# Fitting a minibinder to a mixed surface on acyl-CoA synthetase

How can a small helical protein cover oily side chains without stranding the polar groups between them? This site on a Vibrionaceae acyl-CoA synthetase mixes leucine and isoleucine with threonines, charged residues and exposed loop backbone.

The target sequence, possibly a single domain: MSFVQRDLNIVVHIHRGKEKHGYELGTRQAWKCGEKAHRVKRIIGVIKGKVTCVIEDVTATLSTVNTNLCHSLDTEGRYIFIGGVCSNEADILVDKHHDLIFQKIKGLGQGHRYFTYDELNVQVRN

The starting 65-residue minibinder: SMEAKLRAIAERVVEAIQEGRKAESYRIIREGLKELGIEDQPLRNALTLRVVELVGEIIQELKAQ

Modelled complex:
């Protein structure tokens, strides 16, 4: 019998998306990341391993031509992350930054990566 | 109606996009829902999606012109 872990974080690389669309849209926008997206509660945008954007309490939904605000590229089969509360490194009120902002996440590959909350805490420490 | 209020928010987003301020899209939606008194997070998530859908519909209508 297998048990599926419930709540996940997804970490995404947003260097290009941030340059084109800004931190929030570049983090939320369509990701080819599969059905595990529905278990995601928090999406985290990184640039060179540094956390630059965190969006809590997201809901994943499949992208459509009408919901992909970022570009005209084929978005079918990709997920967007709607709702929630965004914090990013460009916020002018530093004391309101999410605790993860500026932290480094180790163990990232080239693509997106899912972490449970426990796994993420291990990868963020130092 | 709620749909009409959501469409008004979507029109503000479309205006921002047309002015080169696409990065503000979700901030405009959050502010619009706050102005409507929508605080419940699951409801805000659902209404945000509806606004994004309306934005896409308006943009498609404009392209058809």

The structures here are modeled, so every effect on binding is a prediction rather than a measurement.

The binder meets the target with helices 2 and 3. Each mutant is made from the running best, initially the starting design, and compared with it. Residues belong to the binder unless identified as the target's.

## 1. V52E

Can glutamate replace valine in helix 3?

Prediction: A large loss in silico. Val52 rests against target Thr67 and Leu69, whereas the mutant cannot be placed reliably. Burying a charge beside leucine is a likely cost.

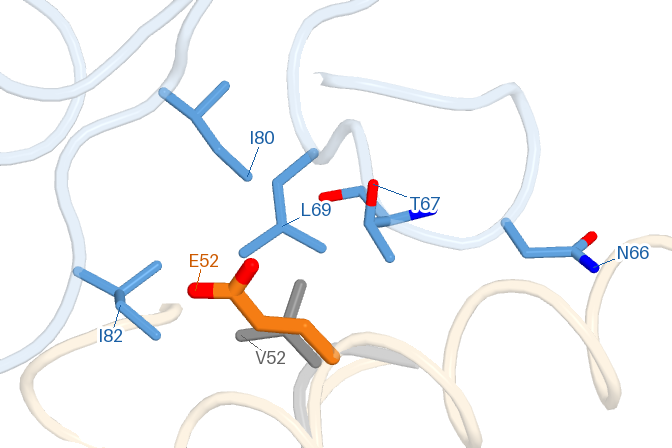
V52E near target Thr67, Leu69 and Ile82, with the old side chain gray, the new one orange and target residues blue. Here and below, any dashes link polar atoms that lie close in one sampled model; the description keeps to bonds found in a majority of the models.

## 2. Y26W+Q60V

What about a larger ring in helix 2, with valine late in helix 3?

Prediction: The calculation strongly disfavors the pair. Tyr26 nestles among target Glu24, Leu25, Arg28, Leu69 and Ile82, while Gln60 grazes target Val65 and Asn66. No dependable pose emerges. Tryptophan may be too bulky, but neither replacement is isolated.

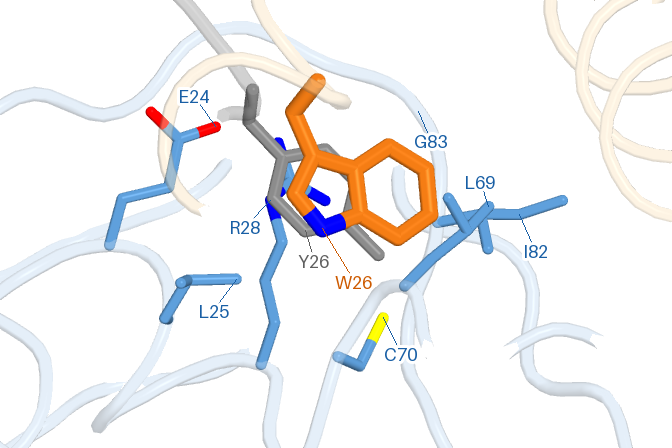
Y26W among target Glu24, Leu25, Arg28, Leu69 and Ile82.

## 3. V52S

Would a small, uncharged serine suit position 52?

Prediction: This mutant underperforms in silico. Serine keeps valine's contact with target Thr67 but misses target Leu69, and Gly56 loses its backbone hydrogen bond to target Asn66. Together with V52E, this suggests the position needs nonpolar bulk.

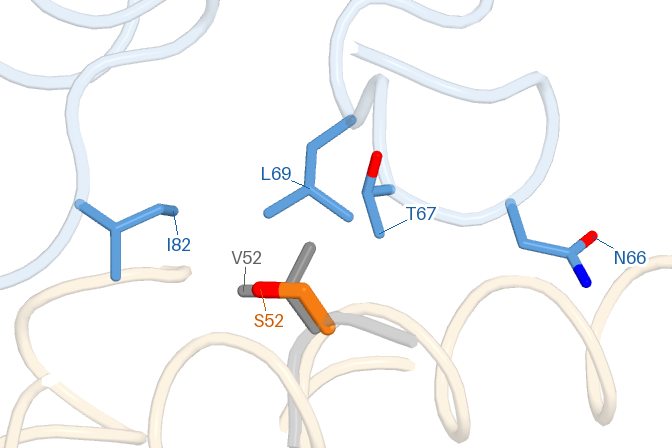
V52S beside target Asn66, Thr67 and Leu69.

## 4. L49K+V52I

How do lysine and isoleucine fare on neighboring turns of helix 3?

Prediction: They bring a large predicted loss. Ile52 retains valine's partners, but Lys49 touches only target Ile82, where leucine also reaches target Thr61. Asn45 loses its hydrogen bond to target Asp57, and Thr48 leaves target Ile82. Either replacement could be unsettling the helix.

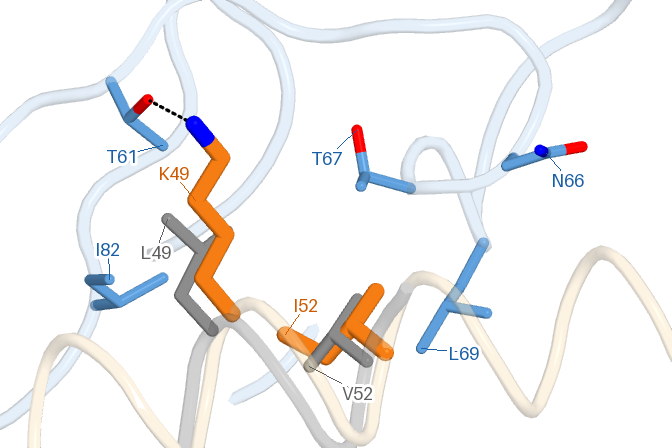
L49K+V52I near target Thr61, Thr67, Leu69 and Ile82.

## 5. R30D+L49R

What if a charge in helix 2 is reversed while position 49 becomes arginine?

Prediction: The computed result is about level. Asp30 gives up arginine's salt bridge to target Glu24, but also its proximity to the like-charged target Arg28, so these effects may cancel. Arg49 keeps target Ile82 and loses target Thr61, while Thr48 slips off target Ile82. The pair is not kept.

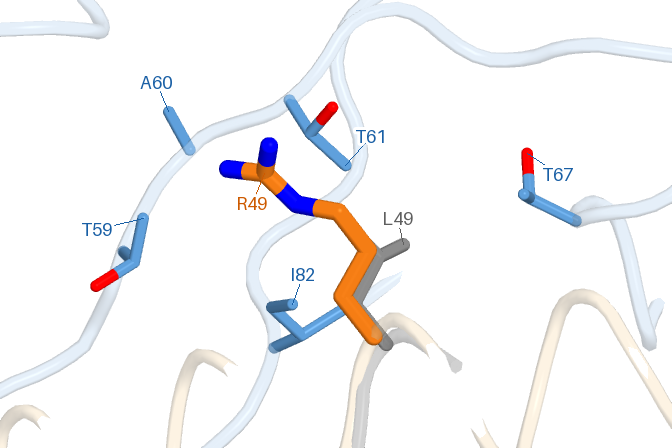
L49R near target Thr61, Thr67 and Ile82.

## 6. Q41S

Does shortening Gln41, early in helix 3, matter?

Prediction: The calculation is essentially indifferent. Glutamine lies against target Asp57, which serine only brushes, and Gly56 loses its hydrogen bond to target Asn66. Neither contact seems decisive, and the starting design stays.

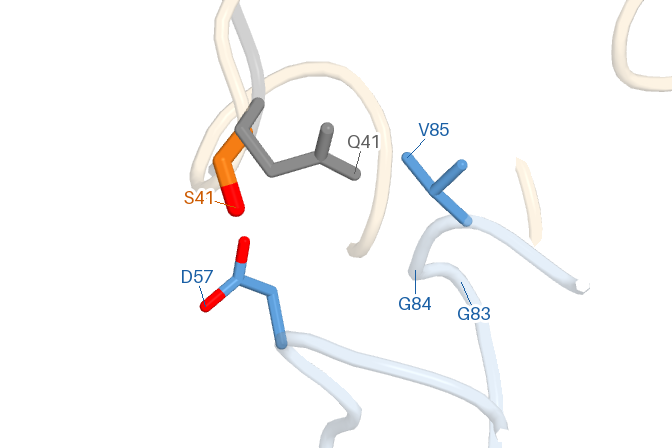
Q41S beside target Asp57 and Gly84.

## 7. K22I+L49K

What happens when helix 2 loses a lysine and helix 3 gains one?

Prediction: The mutant underperforms badly in silico. Ile22 keeps target Leu25 and adds target Leu69, but Lys49 loses target Thr61 and Thr48 loses target Ile82. Similar helix 3 losses are tolerated in mutant 5, so contacts alone do not explain this.

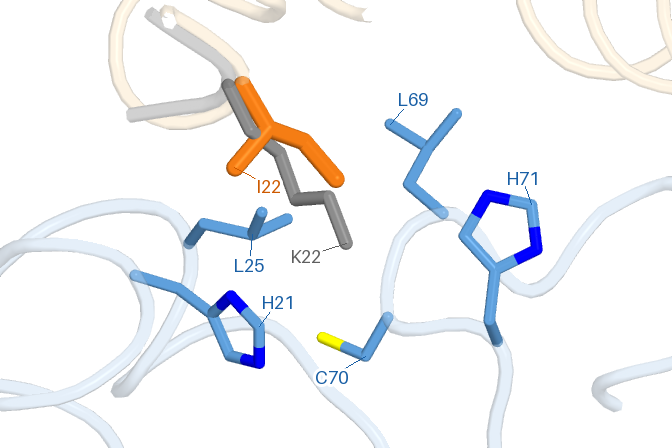
K22I near target Leu25 and Leu69.

## 8. E57Y+Q60K

How do tyrosine and lysine fare toward the end of helix 3?

Prediction: The calculation favors the pair, which becomes the running best. Tyr57 lies against target Asn66, which glutamate only skims. Lys60 hardly reaches that residue, and Gly56 loses its hydrogen bond to it. A broad ring may cover the loop better, although the pair also makes the binder more positive and the credit cannot be divided.

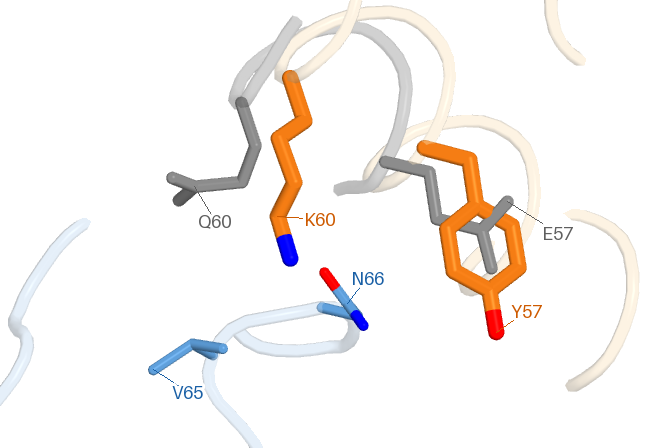
E57Y+Q60K beside target Val65 and Asn66.

## 9. S25V+L49S

Can helix 2 take on nonpolar bulk while helix 3 sheds some?

Prediction: A large computed loss follows. In the running best, Ser25 grazes target Leu69 and Leu49 leans on target Ile82. The mutant has no trustworthy pose. Serine may leave that isoleucine uncovered, or valine may crowd its neighbors.

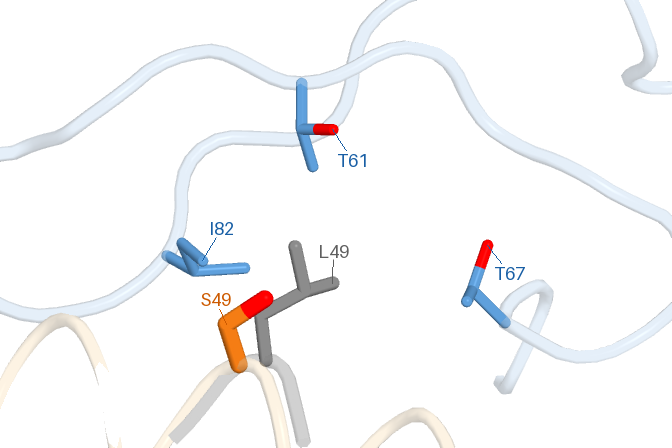
L49S near target Thr61, Thr67 and Ile82.

## 10. G56N

What does an asparagine side chain do at Gly56 in helix 3?

Prediction: It outperforms glycine in silico and joins E57Y+Q60K in the running best. Glycine scarcely meets target Asn66, whereas asparagine packs against it and hydrogen-bonds to the backbone of target Val65 and Asn66. Leu49 also gains target Thr67, and Glu53 gains target Asn66. An amide can both donate and accept hydrogen bonds, which plausibly suits this exposed backbone.

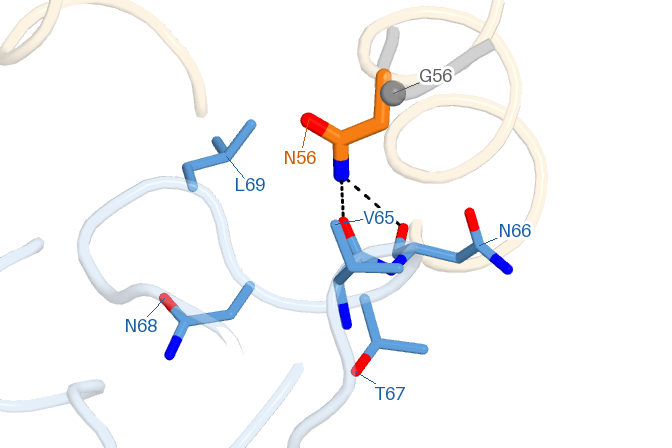
G56N beside target Val65, Asn66 and Thr67.

## 11. N45V

Could valine stand in for Asn45 in helix 3?

Prediction: It is heavily disfavored by the calculation. Asn45 hydrogen-bonds to target Thr59 and the backbone of target Asp57 and Gly84. Valine merely packs against target Thr59 and Ile82. Gln41 gains a backbone hydrogen bond to target Asp57, but Arg30 trades its salt bridge for contact with target Val85. Packing apparently cannot replace the polar network.

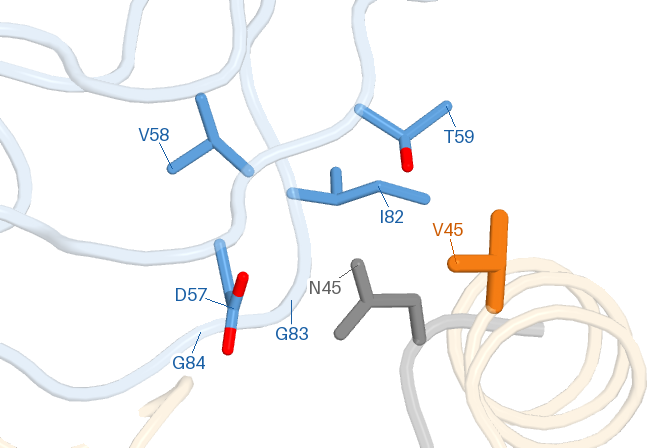
N45V among target Asp57, Thr59, Ile82 and Gly84.

## 12. R12K+Y26F

What follows from removing the Tyr26 hydroxyl and putting lysine in helix 1?

Prediction: Little changes in silico, and the running best stands. Neither residue at position 12 steadily touches the target. Phe26 keeps all of tyrosine's partners, suggesting that the ring matters more than the hydroxyl.

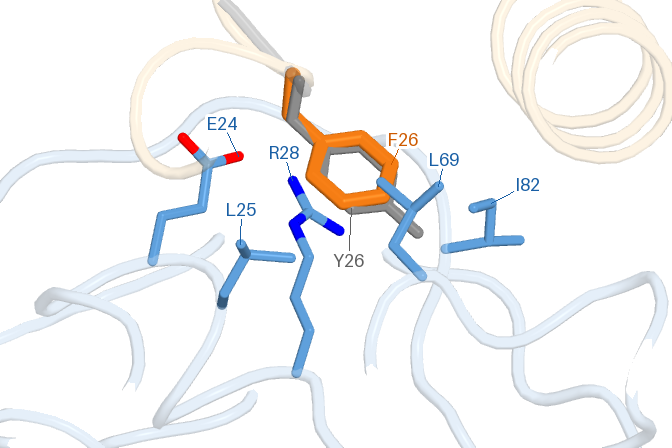
Y26F among target Glu24, Leu25, Arg28, Leu69 and Ile82.

## 13. K22I+Y26F

And if that phenylalanine comes with isoleucine at position 22?

Prediction: The result is a predicted loss. Phe26 again keeps its partners. Ile22 touches target Leu25 and Leu69 but cannot make the hydrogen bond that Lys22 now offers the latter's backbone. Gln41 and Thr48 also lose contacts. Comparison with mutant 12 points toward K22I, without strictly isolating it.

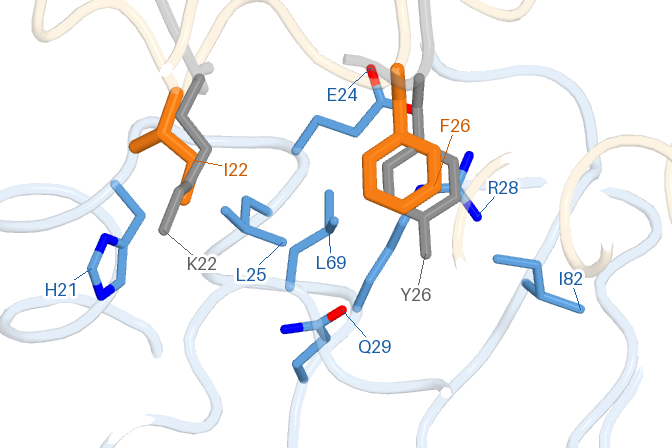
K22I+Y26F near target Leu25, Arg28 and Leu69.

## 14. Y26L+N56S

Can smaller side chains serve at positions 26 and 56?

Prediction: The calculation sharply disfavors them. Leucine lacks the flat face that Tyr26 presents to the target helix, and serine has less reach than Asn56 toward the loop backbone. Either could matter, and the pose is too uncertain to say which.

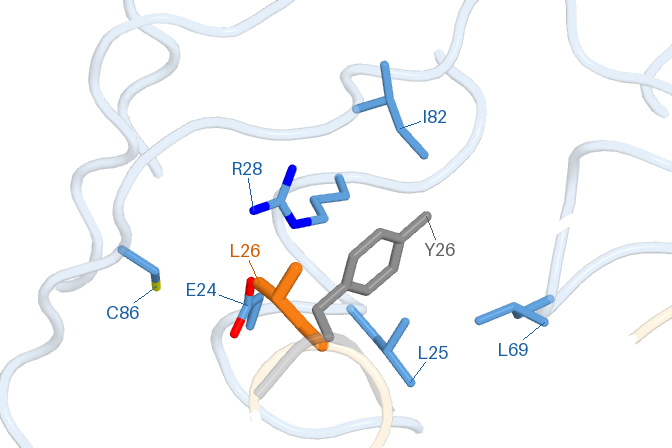
Y26L laid onto the earlier design's pose, near target Leu25, Arg28 and Ile82.

## 15. N45E

Would glutamate, which is polar too, suit position 45?

Prediction: It underperforms severely in silico. No reliable complex is found. Glutamate is longer than asparagine and cannot donate hydrogen bonds when charged, so it probably fails to bridge target Asp57, Thr59 and Gly84.

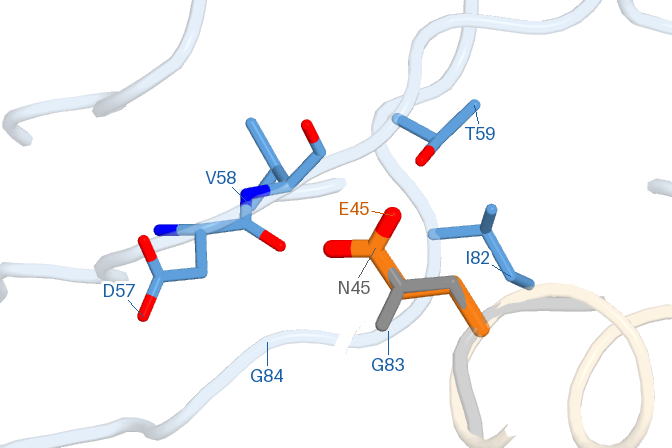
N45E laid onto the earlier design's pose, near target Asp57, Thr59 and Gly84.

## 16. L49N

Can a similarly sized amide replace Leu49?

Prediction: The predicted loss is large. Leu49 sits against target Thr67 in the running best, while the mutant finds no convincing placement. This lone replacement shows that the position matters. Since arginine is tolerated in mutant 5, the problem may be too little hydrocarbon for packing.

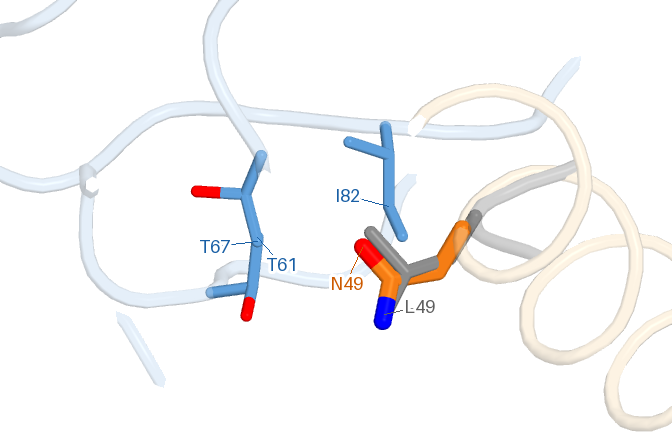
L49N near target Thr61, Thr67 and Ile82.

## 17. N45L

How about the opposite exchange, from amide to leucine, at position 45?

Prediction: Leucine is strongly disfavored by the calculation. It touches target Thr59 and Ile82 but makes none of asparagine's hydrogen bonds, and the Arg30 salt bridge disappears. The valine, glutamate and leucine results all suggest a need for a short, neutral amide.

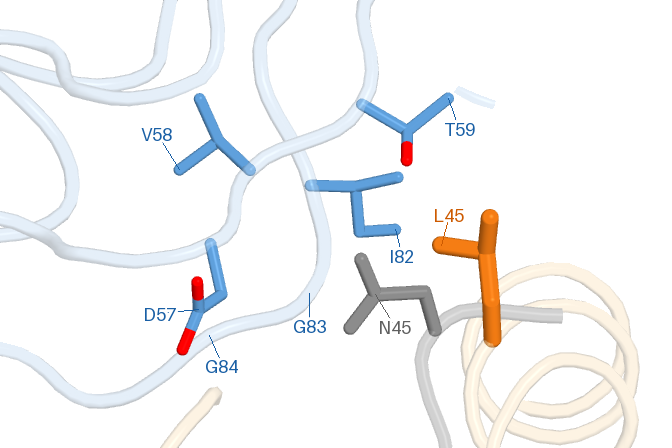
N45L among target Asp57, Thr59, Ile82 and Gly84.

## 18. L49K+N56G

What if position 49 takes lysine as position 56 returns to glycine?

Prediction: The mutant suffers a large loss in silico. Position 49 shifts from target Thr67 to target Ile82, the Asn56 hydrogen bonds vanish, and Glu53 leaves target Asn66. A new hydrogen bond from Tyr26 to target Gln29 evidently does not compensate. Both replacements may contribute.

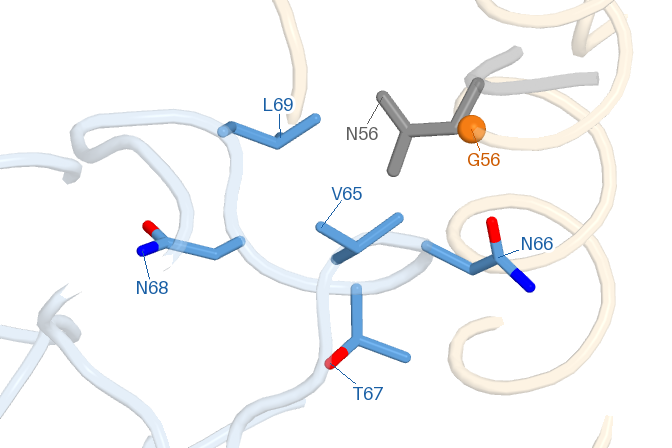
N56G beside target Val65, Asn66 and Thr67.

## 19. K22I+T48K

Does isoleucine at position 22 combine well with lysine at position 48 in helix 3?

Prediction: The pair greatly underperforms in silico. Lys22 normally bonds to the backbone of target Leu69, and Thr48 fits against target Ile82 and Gly83. A long, charged side chain may not fit there, but without a credible pose the cause stays open.

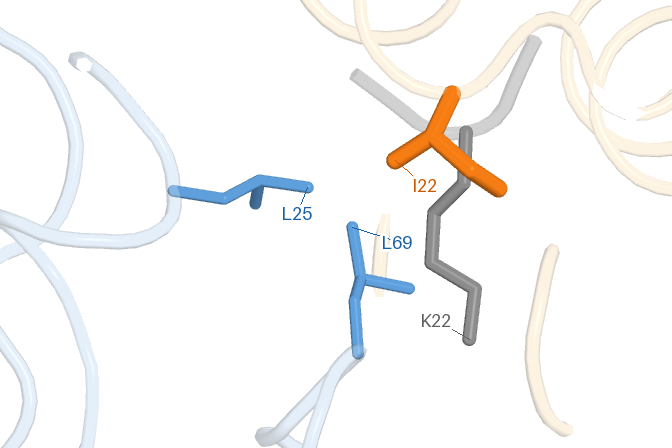
K22I laid onto the earlier design's pose, beside target Leu25 and Leu69.

## What this target wants

The best design carries G56N+E57Y+Q60K. It far outperforms the start in silico, and its interface is predicted with confidence.

Its sequence: SMEAKLRAIAERVVEAIQEGRKAESYRIIREGLKELGIEDQPLRNALTLRVVELVNYIIKELKAQ

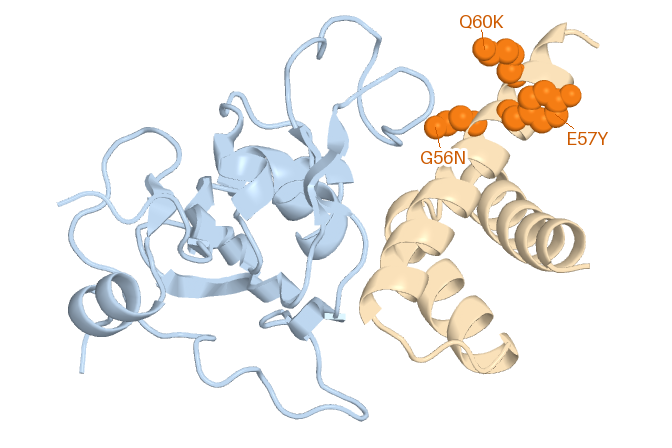
The final complex, with the target pale blue, the binder pale orange and the G56N+E57Y+Q60K side chains as orange spheres.

The predictions favor nonpolar packing flanked by amides that meet loop backbone. Asn45 bridges target Asp57, Thr59 and Gly84, while Asn56 engages target Val65 and Asn66. Between them, Thr48, Leu49, Val52 and Val55 cover target Thr67, Leu69 and Ile82. Helix 2 appears best served by tyrosine or phenylalanine at 26 and probably lysine at 22. Tyr57 and Lys60 are favored as a pair, and position 41 tolerates serine.

The calculations disfavor nonpolar or acidic replacements at 45, serine or glutamate at 52, and asparagine at 49. Lysine at 48 or 49, isoleucine at 22, and tryptophan or leucine at 26 also deserve caution, although their predicted losses all come in combination with other replacements.